# Antibody Fv variants against an Actinoplanes flavin reductase

Target, flavin reductase from Actinoplanes (possibly a single domain): MTDPLAAGAAHQPDPATYACLACTLPWPCTPARDYLVASTPDRVQLAMRMWDELEKVAGLDGQHPADLFDRFLRWMR

Starting Fv: VH: QITLKESGPTLVKPTQTLTLTCTVSGFDLSKSEIHWIRQPPGKALEWLGVIRARGKKEYNAAFMSRLTITKDNSKNQVVLTMNNMDPVDTATYYCARLDPLVVYFAYWGQGTLVTVSS VL: DIQMTQSPSSLSASVGDRVTITCKASQDISYVLAWYQQKPGKAPKLLIYDATSRYTGVPDRFSGSGYGTDFTFTISSLQPEDIATYFCQQTKYDPNTFGQGTKLEIK

A model of the two together, with the target as the first chain:
Amino acid sequence: MTDPLAAGAAHQPDPATYACLACTLPWPCTPARDYLVASTPDRVQLAMRMWDELEKVAGLDGQHPADLFDRFLRWMR
Amino acid sequence: QITLKESGPTLVKPTQTLTLTCTVSGFDLSKSEIHWIRQPPGKALEWLGVIRARGKKEYNAAFMSRLTITKDNSKNQVVLTMNNMDPVDTATYYCARLDPLVVYFAYWGQGTLVTVSS
Amino acid sequence: DIQMTQSPSSLSASVGDRVTITCKASQDISYVLAWYQQKPGKAPKLLIYDATSRYTGVPDRFSGSGYGTDFTFTISSLQPEDIATYFCQQTKYDPNTFGQGTKLEIK
């Protein structure tokens, strides 16, 4: 029996590029987002986690603030 | 209770450097960004820049040649430095924090009016 | 930079009136727009975020609508304490930018 949450768990970021290791799209991809929501039911904790991940990507080159907000924060809406 | 407060000189002469300090409380500065925004009298607000939680800085291109933002997490302070001030830089200067859940400026300091004149 | 253009620049209305202010973005900003209230000598106060959502503690007479480039802010029944300048902000694109404001006065 396949747990949909277990399927999403494979969608982890490459620490060097922050592309998804499973599907190569920018992390968090759709399966990763579903997994994050299911595994982090407290919305405040999820938001703080996403701010933390945003900071990791902001340390990589070529990242504009508004694009980071879209990628990491606005999808939770 | 989250608070921000700007402090520094209210009068600066042309060509001088402005230094403003934002003192914060009620949240962990090491895990928050702080933005600087100014408002010339009777005009629209202008975003100046941000220092991120981990210290990366982003500046509005219109000001980036003159602008430096730094912070000291242990003192709960964020510092704006703006070089080569001109009378057109006369404005009320605010530091501001996003509400991290809605990602808009919900928390502002009271503002400090800086007048640039001879 | 995205230009935010408000209409009208100033407005005079009576207590109890319905007040409508518009904001037009020079490019599509989706829903990524806020409305602020600013009273003289004070910092802005966030009223509406994501074009339509009221921020915590904001009375329900304040509302927002719109998507894309055209946005509307409404006060359903004007109160004396609503005298202020109101302005919009886009934060879809860097640098984030603000409207020039609409000064609201009571007749």

The site is mostly helical. Target Val44, Met48, Trp51, Leu54, Pro65, Leu68, Phe69 and Leu73 supply its nonpolar surface, while Asp52, Glu55, Asp70, Arg74 and Arg77 supply charge. Numbering is sequential along each chain. All structures here are predicted, and each binding outcome is computed from them rather than measured. Each mutant is compared with the parent sequence, meaning the best design so far.

## CDR-H3, CDR-H1 and CDR-L1

Heavy-chain Leu101→Tyr replaces a CDR-H3 residue that rests against target Val44 and makes a backbone hydrogen bond to Arg77. The result is a large predicted loss. The mutant cannot be placed reliably on the target, so its contacts are unknown; the ring may be too bulky for the space beside Val44.

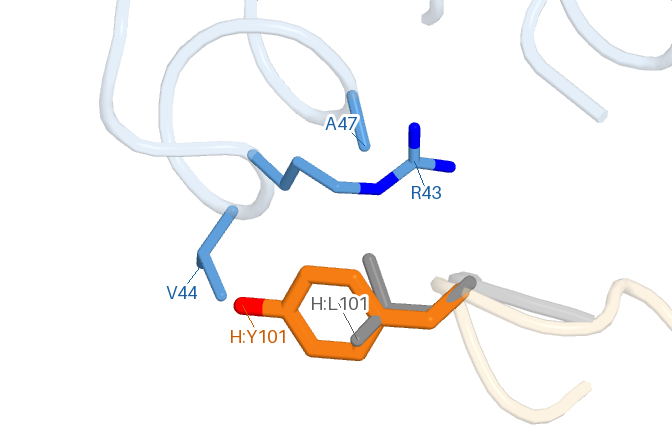
Heavy-chain Leu101→Tyr overlaid on the parent pose near target Arg43, Val44 and Ala47, with the old side chain gray, the new one orange and target residues blue. Throughout, dashed lines are the polar contacts of just the one model drawn; the description keeps to bonds found in a majority of the models.

Heavy-chain Glu33→Tyr/light-chain Val32→Phe introduces two aromatics. Glu33 lies against target Trp51, near the like-charged Glu55, and Val32 touches target Arg74. The pair is predicted to be strongly deleterious, and no dependable complex emerges. Crowding could outweigh any relief of charge repulsion, but neither replacement can be blamed individually.

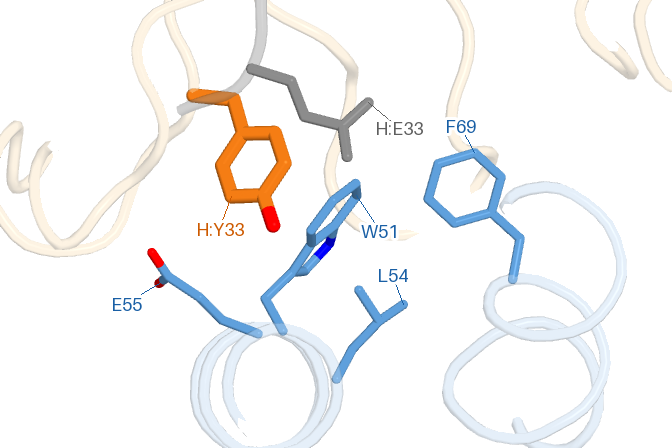
Heavy-chain Glu33→Tyr with target Trp51, Leu54, Glu55 and Phe69.

Light-chain Tyr31→Asp changes a CDR-L1 residue that only grazes target Arg74. It gives a predicted gain and enters the parent sequence. Asp31 forms a salt bridge with target Arg77, while heavy-chain Leu101 and Val102 lose their backbone hydrogen bonds to that arginine. A carboxylate probably suits this basic patch better than a scarcely engaged ring.

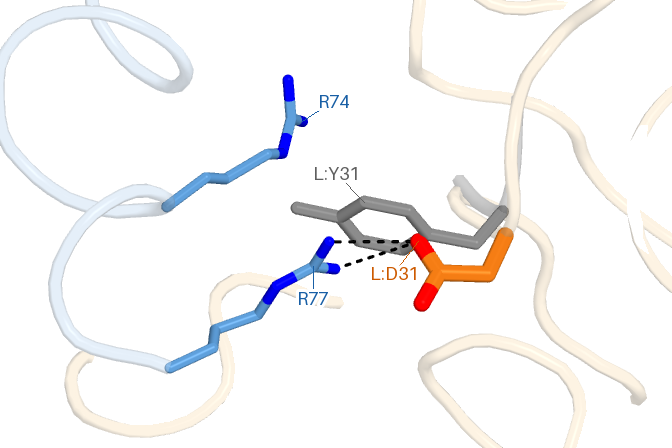
Light-chain Tyr31→Asp with target Arg74 and Arg77.

## Around target Glu55 and Pro65

Heavy-chain Glu58→Phe alters a CDR-H2 contact with target Pro65. It is predicted to be beneficial and is carried forward. The ring covers target Ala58, Gln63 and Pro65, an uncharged surface that plausibly prefers it to a carboxylate. Neighbors shift too: heavy-chain Arg52 leaves Pro65 to form a salt bridge with target Glu55, and heavy-chain Arg54 loses its backbone hydrogen bond to Glu55.

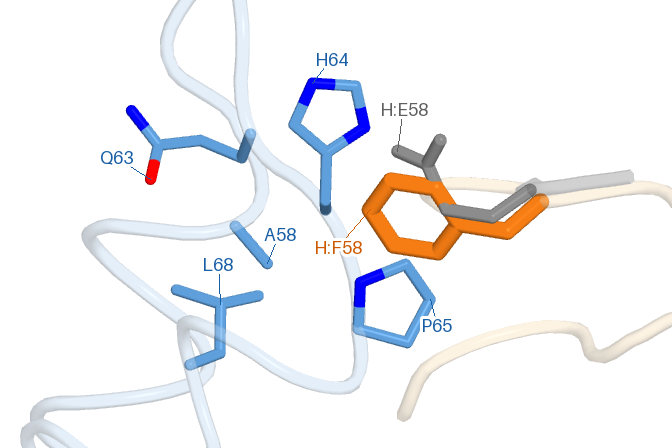
Heavy-chain Glu58→Phe with target Ala58, Gln63, His64, Pro65 and Leu68.

Heavy-chain Arg52→Lys keeps the charge of the residue now paired with target Glu55. A large predicted loss follows, with no reliable binding geometry. Positive charge alone seems insufficient here, perhaps because lysine lacks the broad, flat guanidinium group that both packs and hydrogen-bonds.

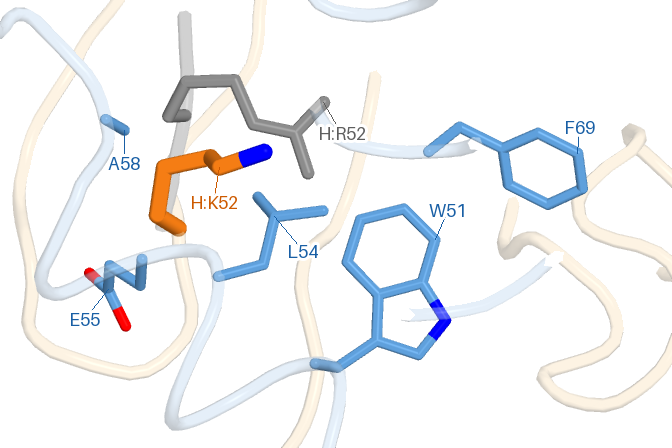
Heavy-chain Arg52→Lys with target Trp51, Leu54, Glu55, Ala58 and Phe69.

Heavy-chain Phe58→Val/light-chain Asp50→Gly shrinks the residue covering target Ala58, Gln63 and Pro65 and removes an acid paired with target Arg77. This mutant is predicted to be strongly deleterious. Its placement is too uncertain to assign contacts, and lost packing, the lost salt bridge or both could be responsible.

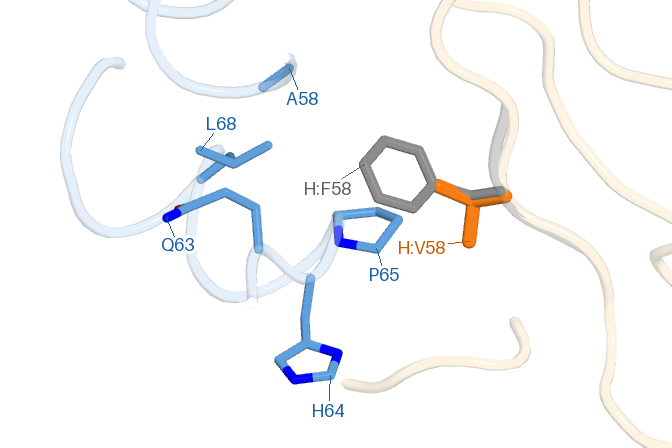
Heavy-chain Phe58→Val overlaid on the parent pose near target Ala58, Gln63 and Pro65.

Heavy-chain Arg52→Phe/light-chain Thr91→Met replaces the salt-bridge partner of target Glu55 and a CDR-L3 residue with a backbone hydrogen bond to target Arg74. The outcome is a predicted gain, and both replacements join the parent sequence. Phe52 contacts target Leu54, Glu55, Ala58, Pro65, Leu68 and Phe69, and Met91 also reaches Phe69. Heavy-chain Val103 leaves target Trp51 and gains packing and a backbone hydrogen bond with Arg74. Fuller burial of the nonpolar patch is a likely reason, though the share of each replacement is unknown.

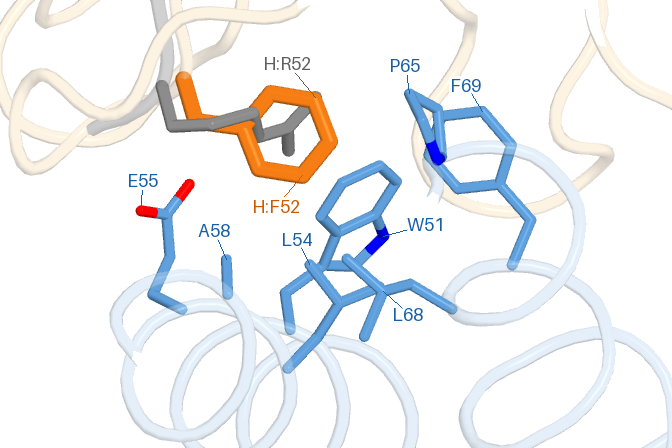
Heavy-chain Arg52→Phe with target Leu54, Glu55, Ala58, Pro65, Leu68 and Phe69.

Heavy-chain Phe52→Leu puts a smaller hydrophobe in place of the ring spanning that patch. It is predicted to be neutral, and Phe52 stays. Leu52 retains only the contact with target Glu55, so the contacts do not explain the unchanged outcome. The ring's wider reach appears dispensable in this background.

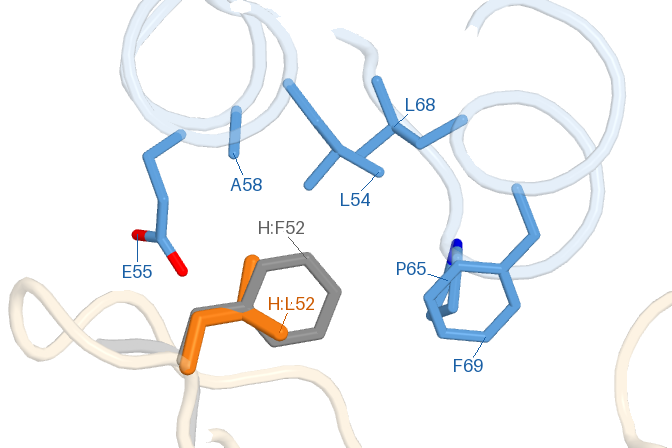
Heavy-chain Phe52→Leu with target Leu54, Glu55, Ala58, Pro65, Leu68 and Phe69.

## Contacts at target Arg74 and Glu55

In heavy-chain Tyr104→Gln/light-chain Asp94→Met, the original tyrosine just brushes target Arg74, while the aspartate sits against target Pro65 and Ala66 and hydrogen-bonds to the Ala66 backbone. The pair brings a predicted loss. Gln104 makes no consistent contact, Met94 keeps the packing without the hydrogen bond, and heavy-chain Val103 loses its hold on Arg74. Either the missing polar contact or a shift in CDR-H3 could account for the result.

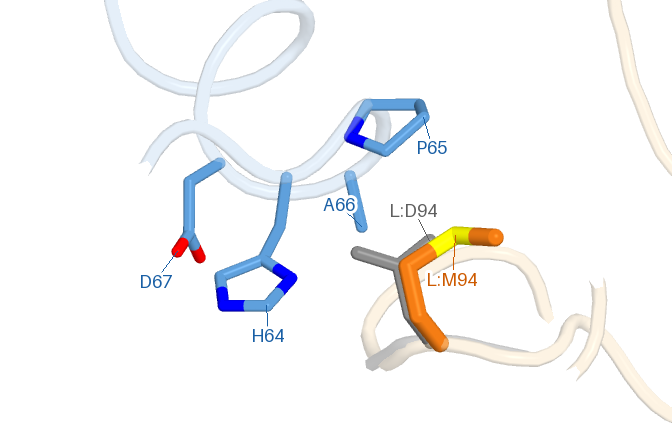
Light-chain Asp94→Met with target His64, Pro65, Ala66 and Asp67.

Heavy-chain Arg54→Lys changes a residue that leans on target Glu55 and, in the current parent sequence, again makes a backbone hydrogen bond to it. The prediction is essentially unchanged, so Arg54 remains. Lysine preserves both interactions, as expected if they depend little on the tip of the side chain.

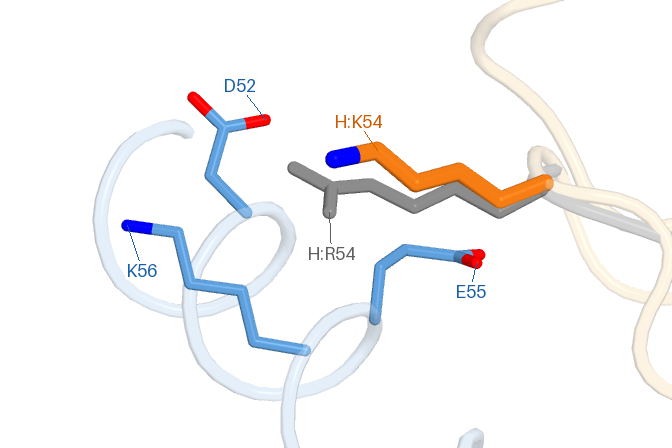
Heavy-chain Arg54→Lys with target Asp52, Glu55 and Lys56.

Heavy-chain Lys56→Met/Val103→Glu alters two loops. Lys56 touches target Ala58, and Val103 lies against target Phe69, Leu73 and Arg74, with a backbone hydrogen bond to the last. The combination is predicted to be deleterious. Met56 contacts target Ala58 and Gly59, while Glu103 keeps Leu73 and pairs with target Arg77. Other polar contacts form at both target arginines, but light-chain Asp31 and Lys92 lose their salt bridges to target Arg77 and Asp70, respectively. Glutamate may sacrifice nonpolar packing and compete with Asp31, although an effect of Met56 cannot be excluded.

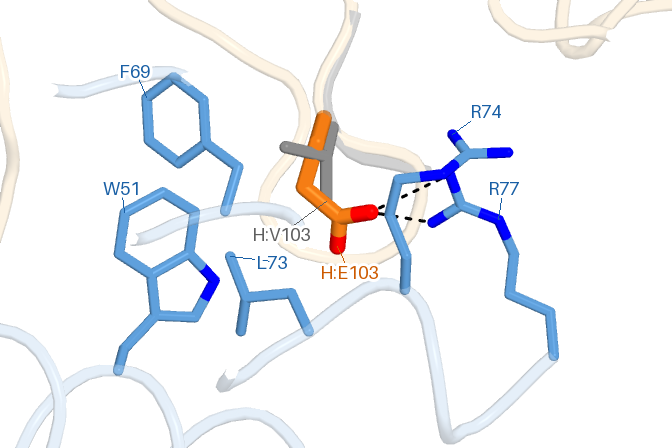
Heavy-chain Val103→Glu with target Trp51, Phe69, Leu73, Arg74 and Arg77.

Heavy-chain Val103→Trp enlarges the same residue beside target Phe69, Leu73 and Arg74. It is predicted to be neutral and is not retained. The indole touches target Trp51, Leu73, Arg74, Met76 and Arg77. That added surface may be offset by the loss of the Phe69 contact, the backbone hydrogen bond and the salt bridge from light-chain Lys92 to target Asp70.

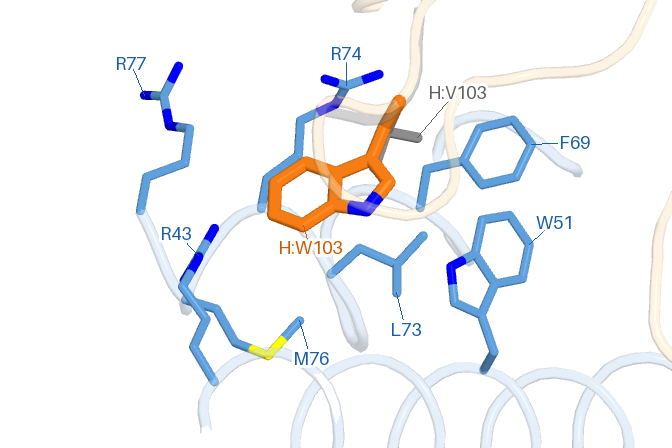
Heavy-chain Val103→Trp with target Trp51, Phe69, Leu73, Arg74, Met76 and Arg77.

## Beside target Met48, Trp51 and Ala66

Heavy-chain Pro100→Lys replaces a residue that rests on target Met48 and Trp51 and makes a backbone hydrogen bond to Trp51. Neither a gain nor a loss is predicted, and Pro100 stays. Lysine keeps these interactions, and heavy-chain Glu33 regains contact with Trp51. The proline ring seems unnecessary for positioning this stretch of backbone.

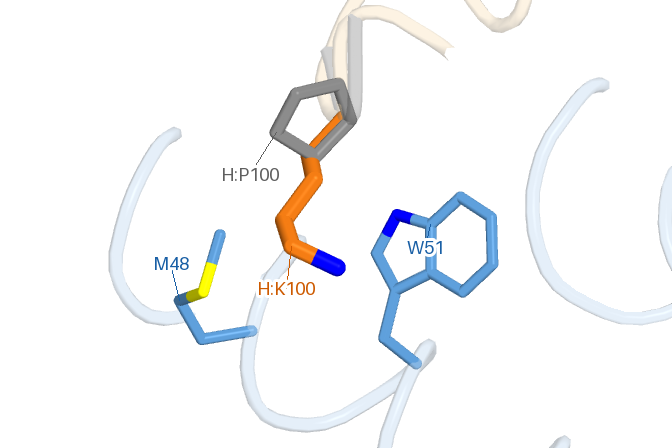
Heavy-chain Pro100→Lys with target Met48 and Trp51.

Light-chain Tyr93→Phe removes the hydroxyl from a residue that only skims target Ala66. The replacement is predicted to be neutral and is not carried forward. Phe93 is equally peripheral, suggesting that the hydroxyl adds little.

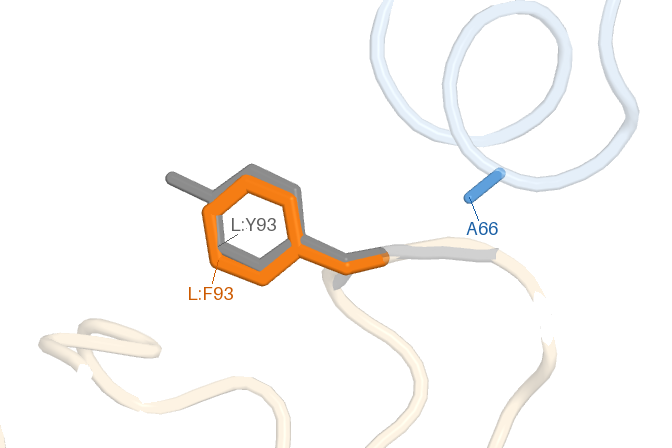
Light-chain Tyr93→Phe with target Ala66.

Heavy-chain Arg54→Leu/Pro100→Gln changes one residue touching target Glu55 and another touching target Met48 and Trp51. Predicted binding is about the same, leaving the parent sequence in place. Both new residues keep the packing and backbone hydrogen bonds, and heavy-chain Glu33 again meets Trp51. Together with the lysine mutants, this suggests that backbone placement matters more than side-chain identity at both positions.

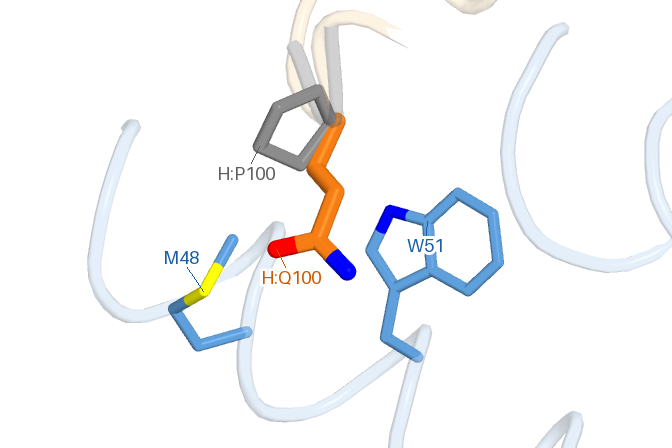
Heavy-chain Pro100→Gln with target Met48 and Trp51.

## The whole interface

The highest-ranked design carries heavy-chain Arg52→Phe/Glu58→Phe and light-chain Tyr31→Asp/Thr91→Met. It shows a large predicted gain over the start, and its interface is modelled with confidence.

Final Fv: VH: QITLKESGPTLVKPTQTLTLTCTVSGFDLSKSEIHWIRQPPGKALEWLGVIFARGKKFYNAAFMSRLTITKDNSKNQVVLTMNNMDPVDTATYYCARLDPLVVYFAYWGQGTLVTVSS VL: DIQMTQSPSSLSASVGDRVTITCKASQDISDVLAWYQQKPGKAPKLLIYDATSRYTGVPDRFSGSGYGTDFTFTISSLQPEDIATYFCQQMKYDPNTFGQGTKLEIK

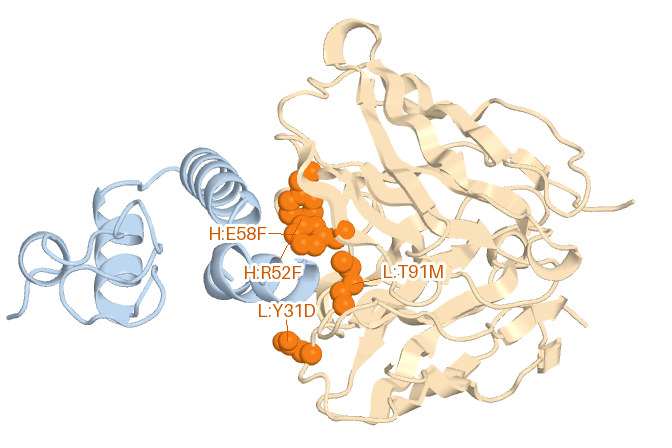
The final complex, with the target pale blue, the binder pale orange and side chains that differ from the start as orange spheres.

The predictions favor nonpolar cover for the target surface around Trp51, Pro65 and Phe69. In the heavy chain this means Phe58, phenylalanine or leucine at 52, and valine or tryptophan at 103, supported by the unvaried Leu98 and by light-chain Met91. Heavy-chain Leu101 covers target Val44.

The light chain supplies the complementary polar groups: Asp31 and Asp50 for target Arg77, Lys92 for target Asp70, and Asp94 for the backbone of target Ala66. Heavy-chain positions 54 and 100 and light-chain position 93 tolerate the replacements tried.

The predictions disfavor tyrosine at heavy-chain 101 and lysine at heavy-chain 52. On evidence from paired replacements only, they also argue against aromatics at heavy-chain 33 and light-chain 32, shrinking heavy-chain Phe58 while removing light-chain Asp50, replacing heavy-chain Tyr104 along with light-chain Asp94, and an acid at heavy-chain 103 combined with methionine at 56.